Side-chain substitutions in a minibinder for Skp

A tyrosine partway along a helix of the target sat at the heart of this binding site, its broad ring offering a resting place for hydrophobic side chains. The target was the outer membrane chaperone protein H, or Skp, from Flavobacteriaceae, and its partner was a 78-residue minibinder with two helices. Every structure and binding outcome described here was a computer model's prediction, not a measurement.

Target sequence: MKQIIYIALLTLSLSAFSQTKVGTINNEYILSQMPEIKDVEEKLKIYSAKLDSTIQQKYLEYQEVVANYKEGEKDMSDLMKKMKQGEVVDLEENLQKLQENSSKMLQIQQDEYLRPLYNKIGKTVEAIVIEDGFTQIFDENNSIIYIDPKFDITLKTLEKMGIEVKDNPDVTPE

Starting binder: SIIDAILFAIIIILIQIIVRLSRQKRQLQTATLTLRAHSRRKGRRERLRRHRRQMRRVERGLRISFRLLRIVIRAVMQ

Predicted structure:
Amino acid sequence: MKQIIYIALLTLSLSAFSQTKVGTINNEYILSQMPEIKDVEEKLKIYSAKLDSTIQQKYLEYQEVVANYKEGEKDMSDLMKKMKQGEVVDLEENLQKLQENSSKMLQIQQDEYLRPLYNKIGKTVEAIVIEDGFTQIFDENNSIIYIDPKFDITLKTLEKMGIEVKDNPDVTPE
Amino acid sequence: SIIDAILFAIIIILIQIIVRLSRQKRQLQTATLTLRAHSRRKGRRERLRRHRRQMRRVERGLRISFRLLRIVIRAVMQ
């Protein structure tokens, strides 16, 4: 009875020696060094220009609607005037919504173009986690005041991805 | 009338301002990727604060410009 209890306590004690190993990664720096980032930037420029063109066309259409109302106002019935005035007010509101929605659409598109790049980083990090025994990897941000450079896997991640690295670009502070 | 012509010219100017500010907003949005990706050392916090101030200024400018446009449109529609 006592020997079984001692063996169980010893076994539980061995389990208590499992340790946390925490690392950090600078995802933004890795993104900047990936060759795919230039294509993402170009695609975002094209998409942004398309949104700009759509917005500009809608504002030109709005200008025309207002000008046509003022030009034809004298020849309109009272009912027609009220209908056209409502049209102009609704169009102004829709233009404001279009401008706001364009900002959201751009953010969504940026996230979609970046997703394959983040997936590639994630797979590489998973390999490093398994190899080096990390339990957590945190994205580097303004909330991290200090990390021992030995636990910063940014350069190792770049090397595993086959990306040429320069001397200590990730040493903080800048 | 002369007053109507002046108000219509103001509408055109306001629309041009809104288009320019809208383009500037999207340029600032795409620049966020560049700021995050290439600026990681000393001065990054200050550059990010400057970027946020620029974005807030543009957004305020848009709100003011739309408000003014609405006022002038209502004056023209009377």

That tyrosine, Tyr59, met Ile15, Ile18 and Val19 on the binder's first helix. The same helix continued past Skp's Asp52 and Leu106, while the second lay against Skp's Tyr62, Val88 and Glu92. Each variant was made from, and compared with, the working design, meaning the best sequence up to that point.

1. T32R, in the first helix, was computed to be neutral, and the starting sequence remained the working design. Thr32 had no consistent partner on the target, and the longer, positive arginine only grazed Skp's Glu28. The binder's Arg44 gained a salt bridge to that glutamate, while its Arg23 lost one to Skp's Asp52.

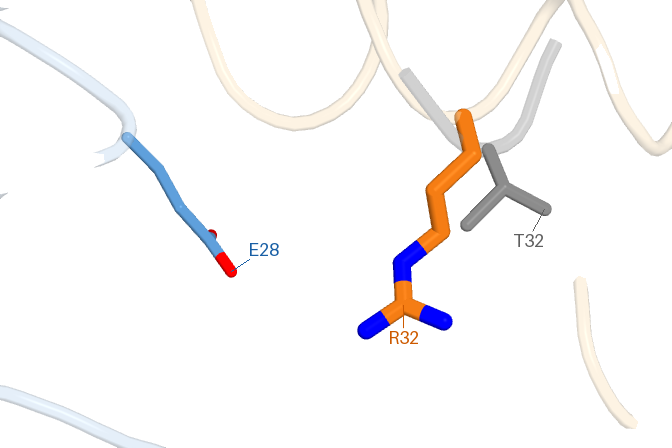
T32R beside Skp's Glu28, with the old side chain in gray, the new one in orange and the target in blue. Each close-up shows one of several predicted models, with close polar atoms joined by dashes; the text goes by what most predictions agree on, which may be fewer bonds.

2. Q29N and R41N together made the binder less likely to bind, by the model, and were dropped. In the first helix, Gln29 had hydrogen-bonded to Skp's Ser103 and leaned on Leu106. At the start of the second, Arg41 had hydrogen-bonded to Skp's Val171 and Glu174. Both shorter asparagines made only glancing contact, so either or both could have caused the decline.

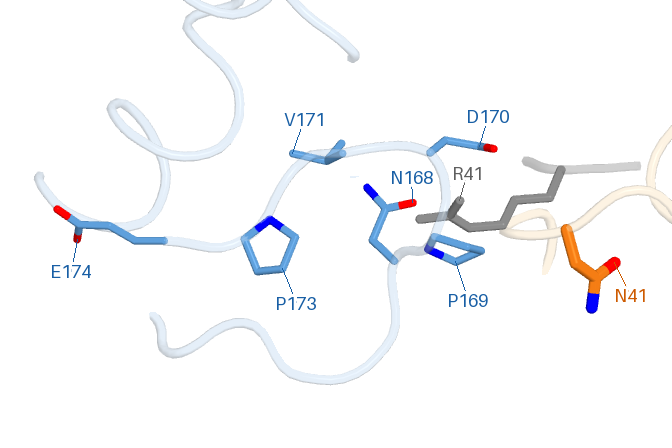
R41N with Skp's Pro169, Asp170, Val171 and Glu174.

3. L62I left predicted binding about where it was and was not kept. This second-helix leucine had only brushed Skp's Gln99, whereas isoleucine settled against it. Moving the branch of a hydrophobic side chain beside this polar residue apparently offered little.

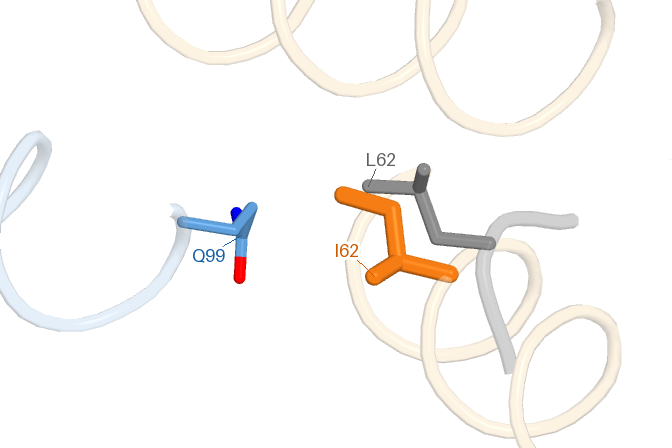
L62I next to Skp's Gln99.

4. Pairing R26Y with R40H had no clear computed effect, so both arginines stayed. In the first helix, Tyr26 gave up the salt bridge to Skp's Asp52 but spread its ring across Leu51, Asp52, Ile55, Ser102 and Leu106. In the loop, His40 rested on Skp's Val171 and lacked the arginine's salt bridges to Glu140 and Asp170. The binder's neighboring Arg41 picked up bridges to Skp's Glu140 and Asp152, which may have compensated.

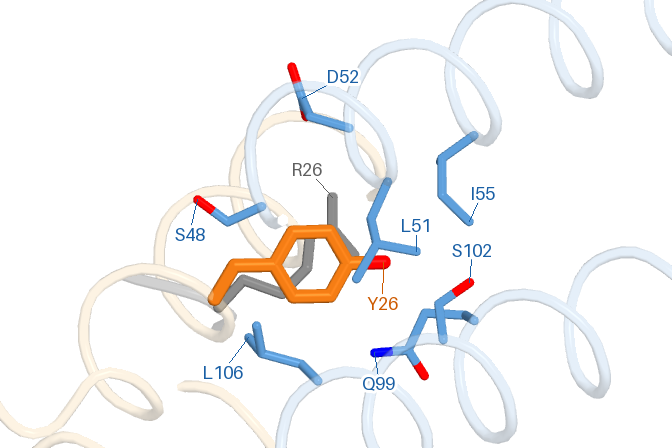
R26Y among Skp's Leu51, Asp52, Ile55, Ser102 and Leu106.

5. T30I was computed to be favorable and entered the working design. From the first helix, Thr30 had made steady contact only with Skp's Leu106. Isoleucine held on to it and also reached Leu44 and Lys45, while the binder's Leu33 came against Skp's Glu41. A larger, nonpolar side chain probably suited a surface formed by leucines and the hydrocarbon stem of a lysine.

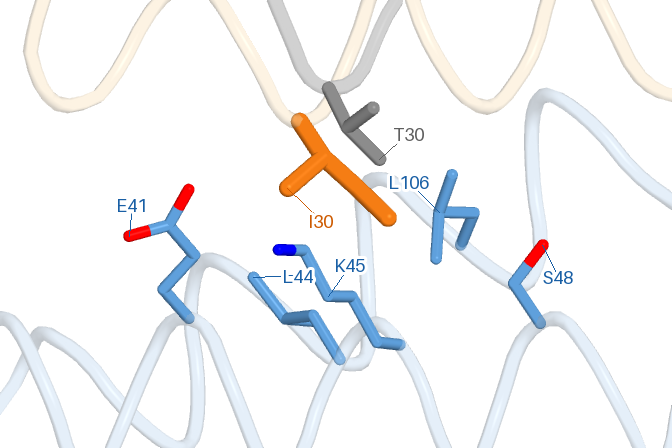
T30I with Skp's Glu41, Leu44, Lys45, Ser48 and Leu106.

6. With M77D, near the end of the second helix, the model found the binder less likely to bind, and methionine was retained. Met77 had nestled against Skp's Tyr69, Gln85 and Val88, but aspartate scarcely reached Gln85. The binder also shifted on the target, and its Ile18 came off Skp's Tyr59. A short, charged group was probably a poor substitute for a flexible hydrophobic one here.

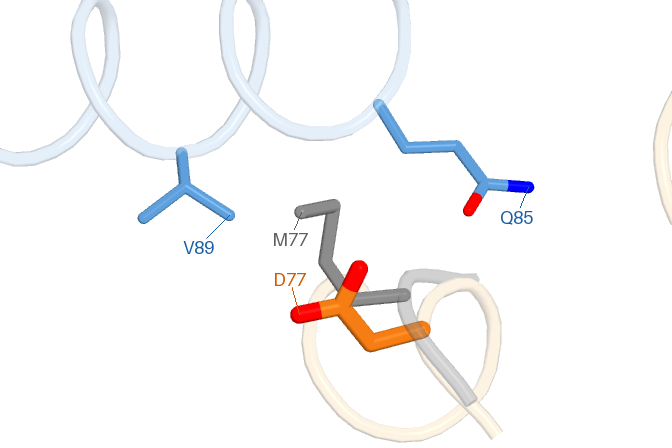
M77D near Skp's Gln85 and Val89, with the old binder superimposed on the new pose.

7. R26T was unfavorable in the calculation and was set aside. In the working design, Arg26 formed a salt bridge with Skp's Asp52, hydrogen-bonded to Ser48 and Ser102, and lay against Leu51 and Leu106. Threonine managed a hydrogen bond to Asp52 and still touched Leu106, but seemed too small to span the rest of this patch.

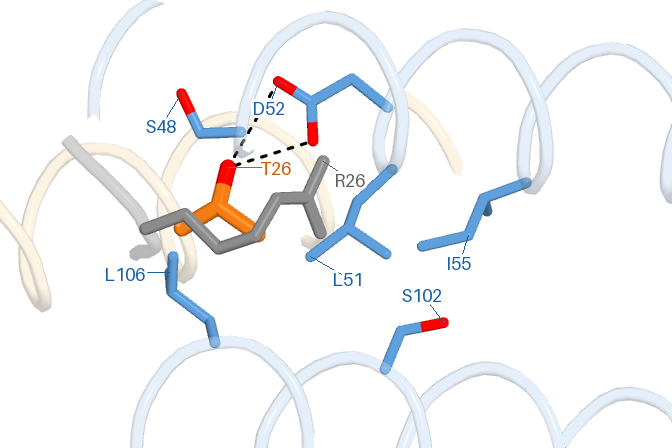
R26T among Skp's Ser48, Leu51, Asp52, Ser102 and Leu106.

8. The loop substitution R40V lowered the modelled likelihood of binding and was rejected. Arg40 had rested on Skp's Tyr29 and, in this working design, paired with Glu140 and Asp152. Valine, small and uncharged, found no lasting partner. Unlike in the His40 variant, the binder's Arg41 gained no salt bridges, which may explain the different outcomes.

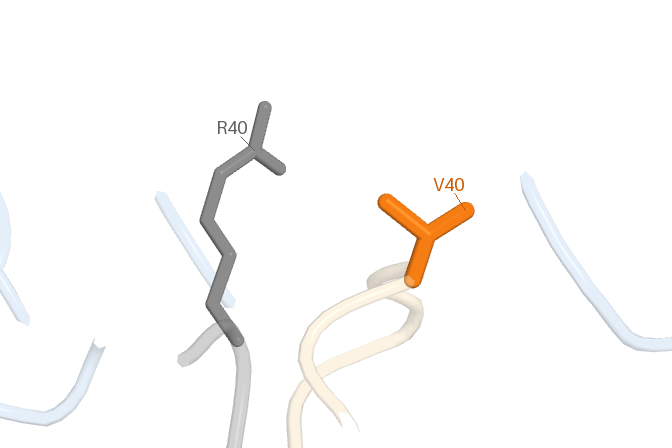
R40V with the old binder overlaid on the new pose and no target residue near enough to show.

9. I30V was computed to be unfavorable, so isoleucine stayed. Valine is just one carbon smaller, yet it only skimmed Skp's Leu44, Lys45 and Leu106, where isoleucine had fitted closely. The binder's Leu33 also lost touch with Skp's Ile37 and Glu41. Together with the result for the similarly sized threonine, this suggested that position 30 needed reach as well as hydrophobicity.

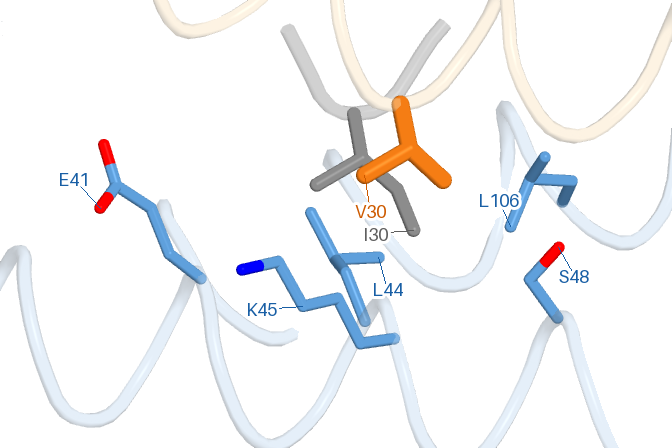
I30V with Skp's Glu41, Leu44, Lys45, Ser48 and Leu106.

10. A37R, late in the first helix, left the binder about as likely to bind, by the model, and was not adopted. Alanine had lightly touched Skp's Tyr29, Ser32 and Gln33. Arginine merely brushed Tyr29, and its charge found no partner.

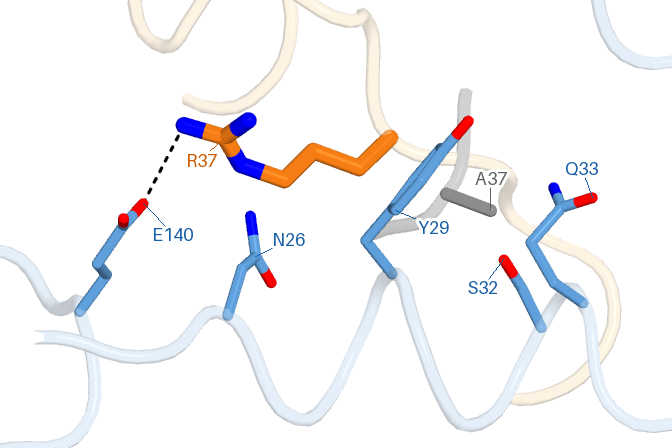
A37R near Skp's Asn26, Tyr29, Ser32, Gln33 and Glu140.

11. V76F made the binder more likely to bind, by the model, and was carried forward. Near the end of the second helix, Val76 had contacted Skp's Lys70 and hydrogen-bonded to it through the backbone. Phenylalanine preserved both interactions and extended to Skp's Val66. The ring probably helped by covering more nonpolar surface.

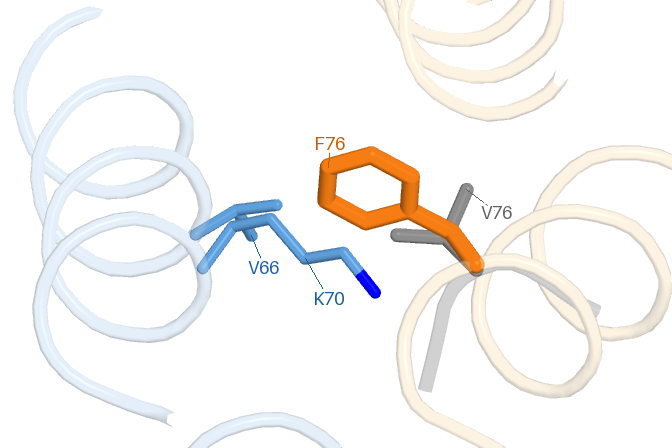
V76F beside Skp's Val66 and Lys70.

12. The combination of R26H and I73V was computed to be favorable, and both joined the working design. His26 replaced the salt bridge to Skp's Asp52 with a hydrogen bond, while keeping the bond to Ser102 and the contact with Leu106. In the second helix, Val73 met Skp's Tyr62 and Val66, as isoleucine had. Elsewhere, the binder's Ser22 gained a hydrogen bond to Skp's Gln99. Neither substitution was tested alone, so the gain belonged to the pair.

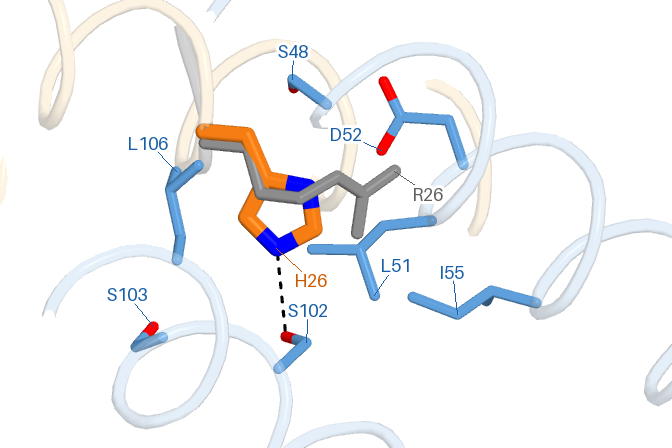
R26H among Skp's Ser48, Leu51, Asp52, Ser102 and Leu106.

13. D4E with R70H came out neutral in the model, and neither was kept. Early in the first helix, Glu4 maintained aspartate's salt bridge to Skp's Lys70 but approached the like charge of Skp's Glu73. In the second helix, the binder's His70 hydrogen-bonded to Skp's Glu92 in place of a salt bridge, and its Arg74 lost a bridge to the same residue. The contacts did not explain why these changes cost so little.

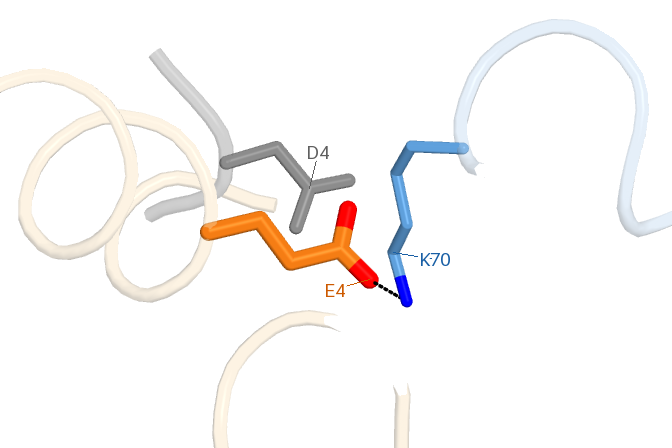
D4E next to Skp's Lys70.

14. Predicted binding hardly moved with I15T, and the working design stood. Threonine occupied the first-helix isoleucine's place against Skp's Tyr59 and Gln63 and added a hydrogen bond to Gln63. That bond may have offset the smaller hydrophobic surface.

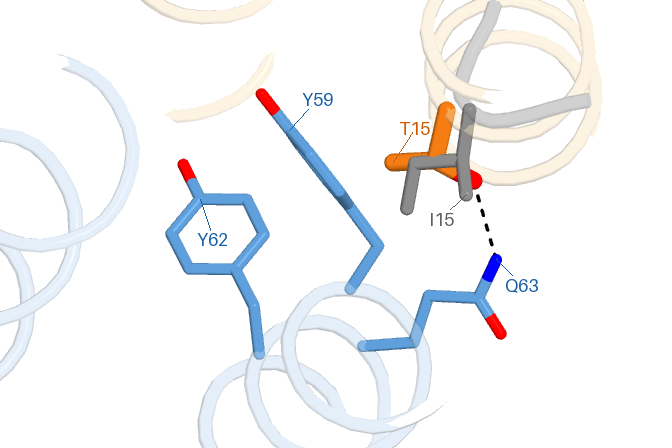
I15T with Skp's Tyr59, Tyr62 and Gln63.

15. I18D and F66Y, one in each helix, were jointly computed to be neutral and were not taken up. Asp18 stayed against Skp's Tyr59, like the isoleucine before it, and added a hydrogen bond there. Phe66 had touched Skp's Tyr59, Glu92, Leu95 and Gln96, whereas Tyr66 kept only Glu92 and bonded to its backbone. New polar interactions may have balanced the lost packing.

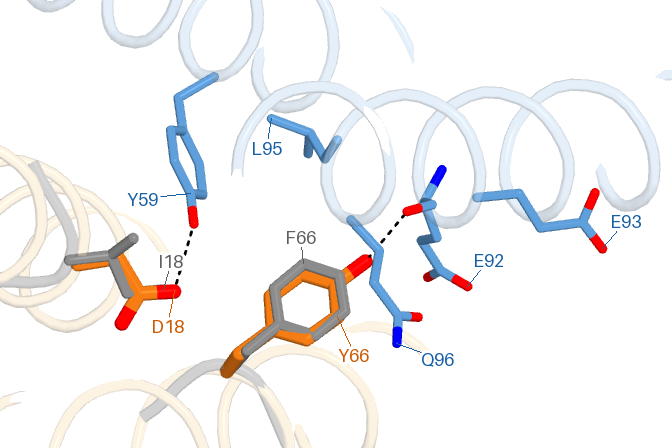
F66Y and I18D with Skp's Tyr59, Glu92, Leu95 and Gln96.

The best design overall was variant 12, which carried R26H, T30I, I73V and V76F. By the model, it was far more likely to bind than the starting sequence, and its interface was predicted with confidence.

Final binder: SIIDAILFAIIIILIQIIVRLSRQKHQLQIATLTLRAHSRRKGRRERLRRHRRQMRRVERGLRISFRLLRIVVRAFMQ

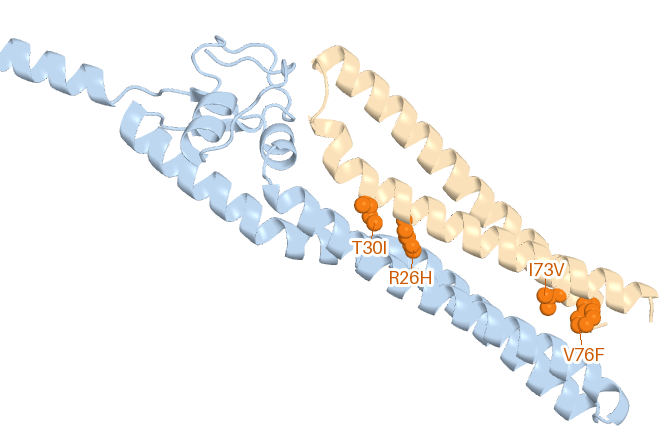
The final complex, with Skp in pale blue, the binder in pale orange and the side chains that differ from the start as orange spheres.

Against this target, the predictions favored hydrophobic side chains large enough to reach their partners. The clearest cases were the binder's Ile30, against Skp's Leu44, Lys45 and Leu106, and its Phe76, against Val66 and Lys70. Met77 played a similar role beside Skp's Tyr69 and Val88. Binder positions 15, 18 and 66 covered the central Tyr59 with hydrophobic groups, although polar replacements that formed hydrogen bonds were tolerated.

At the polar sites, the predictions favored a residue at binder position 26 able to span Skp's Asp52, Ser102 and Leu106. Histidine, tested together with Val73, did so without a salt bridge. They also favored keeping Gln29 and Arg41, which were tested as a pair, and leaving Arg40 near Skp's acidic residues, even though in the final structure it only lay against Asp170. Adding arginine at the peripheral positions 32 or 37 brought no computed benefit. The changes to avoid were those that pulled a side chain back from its partners: threonine at 26, valine or threonine at 30, valine at 40, aspartate at 77, and asparagine at both 29 and 41.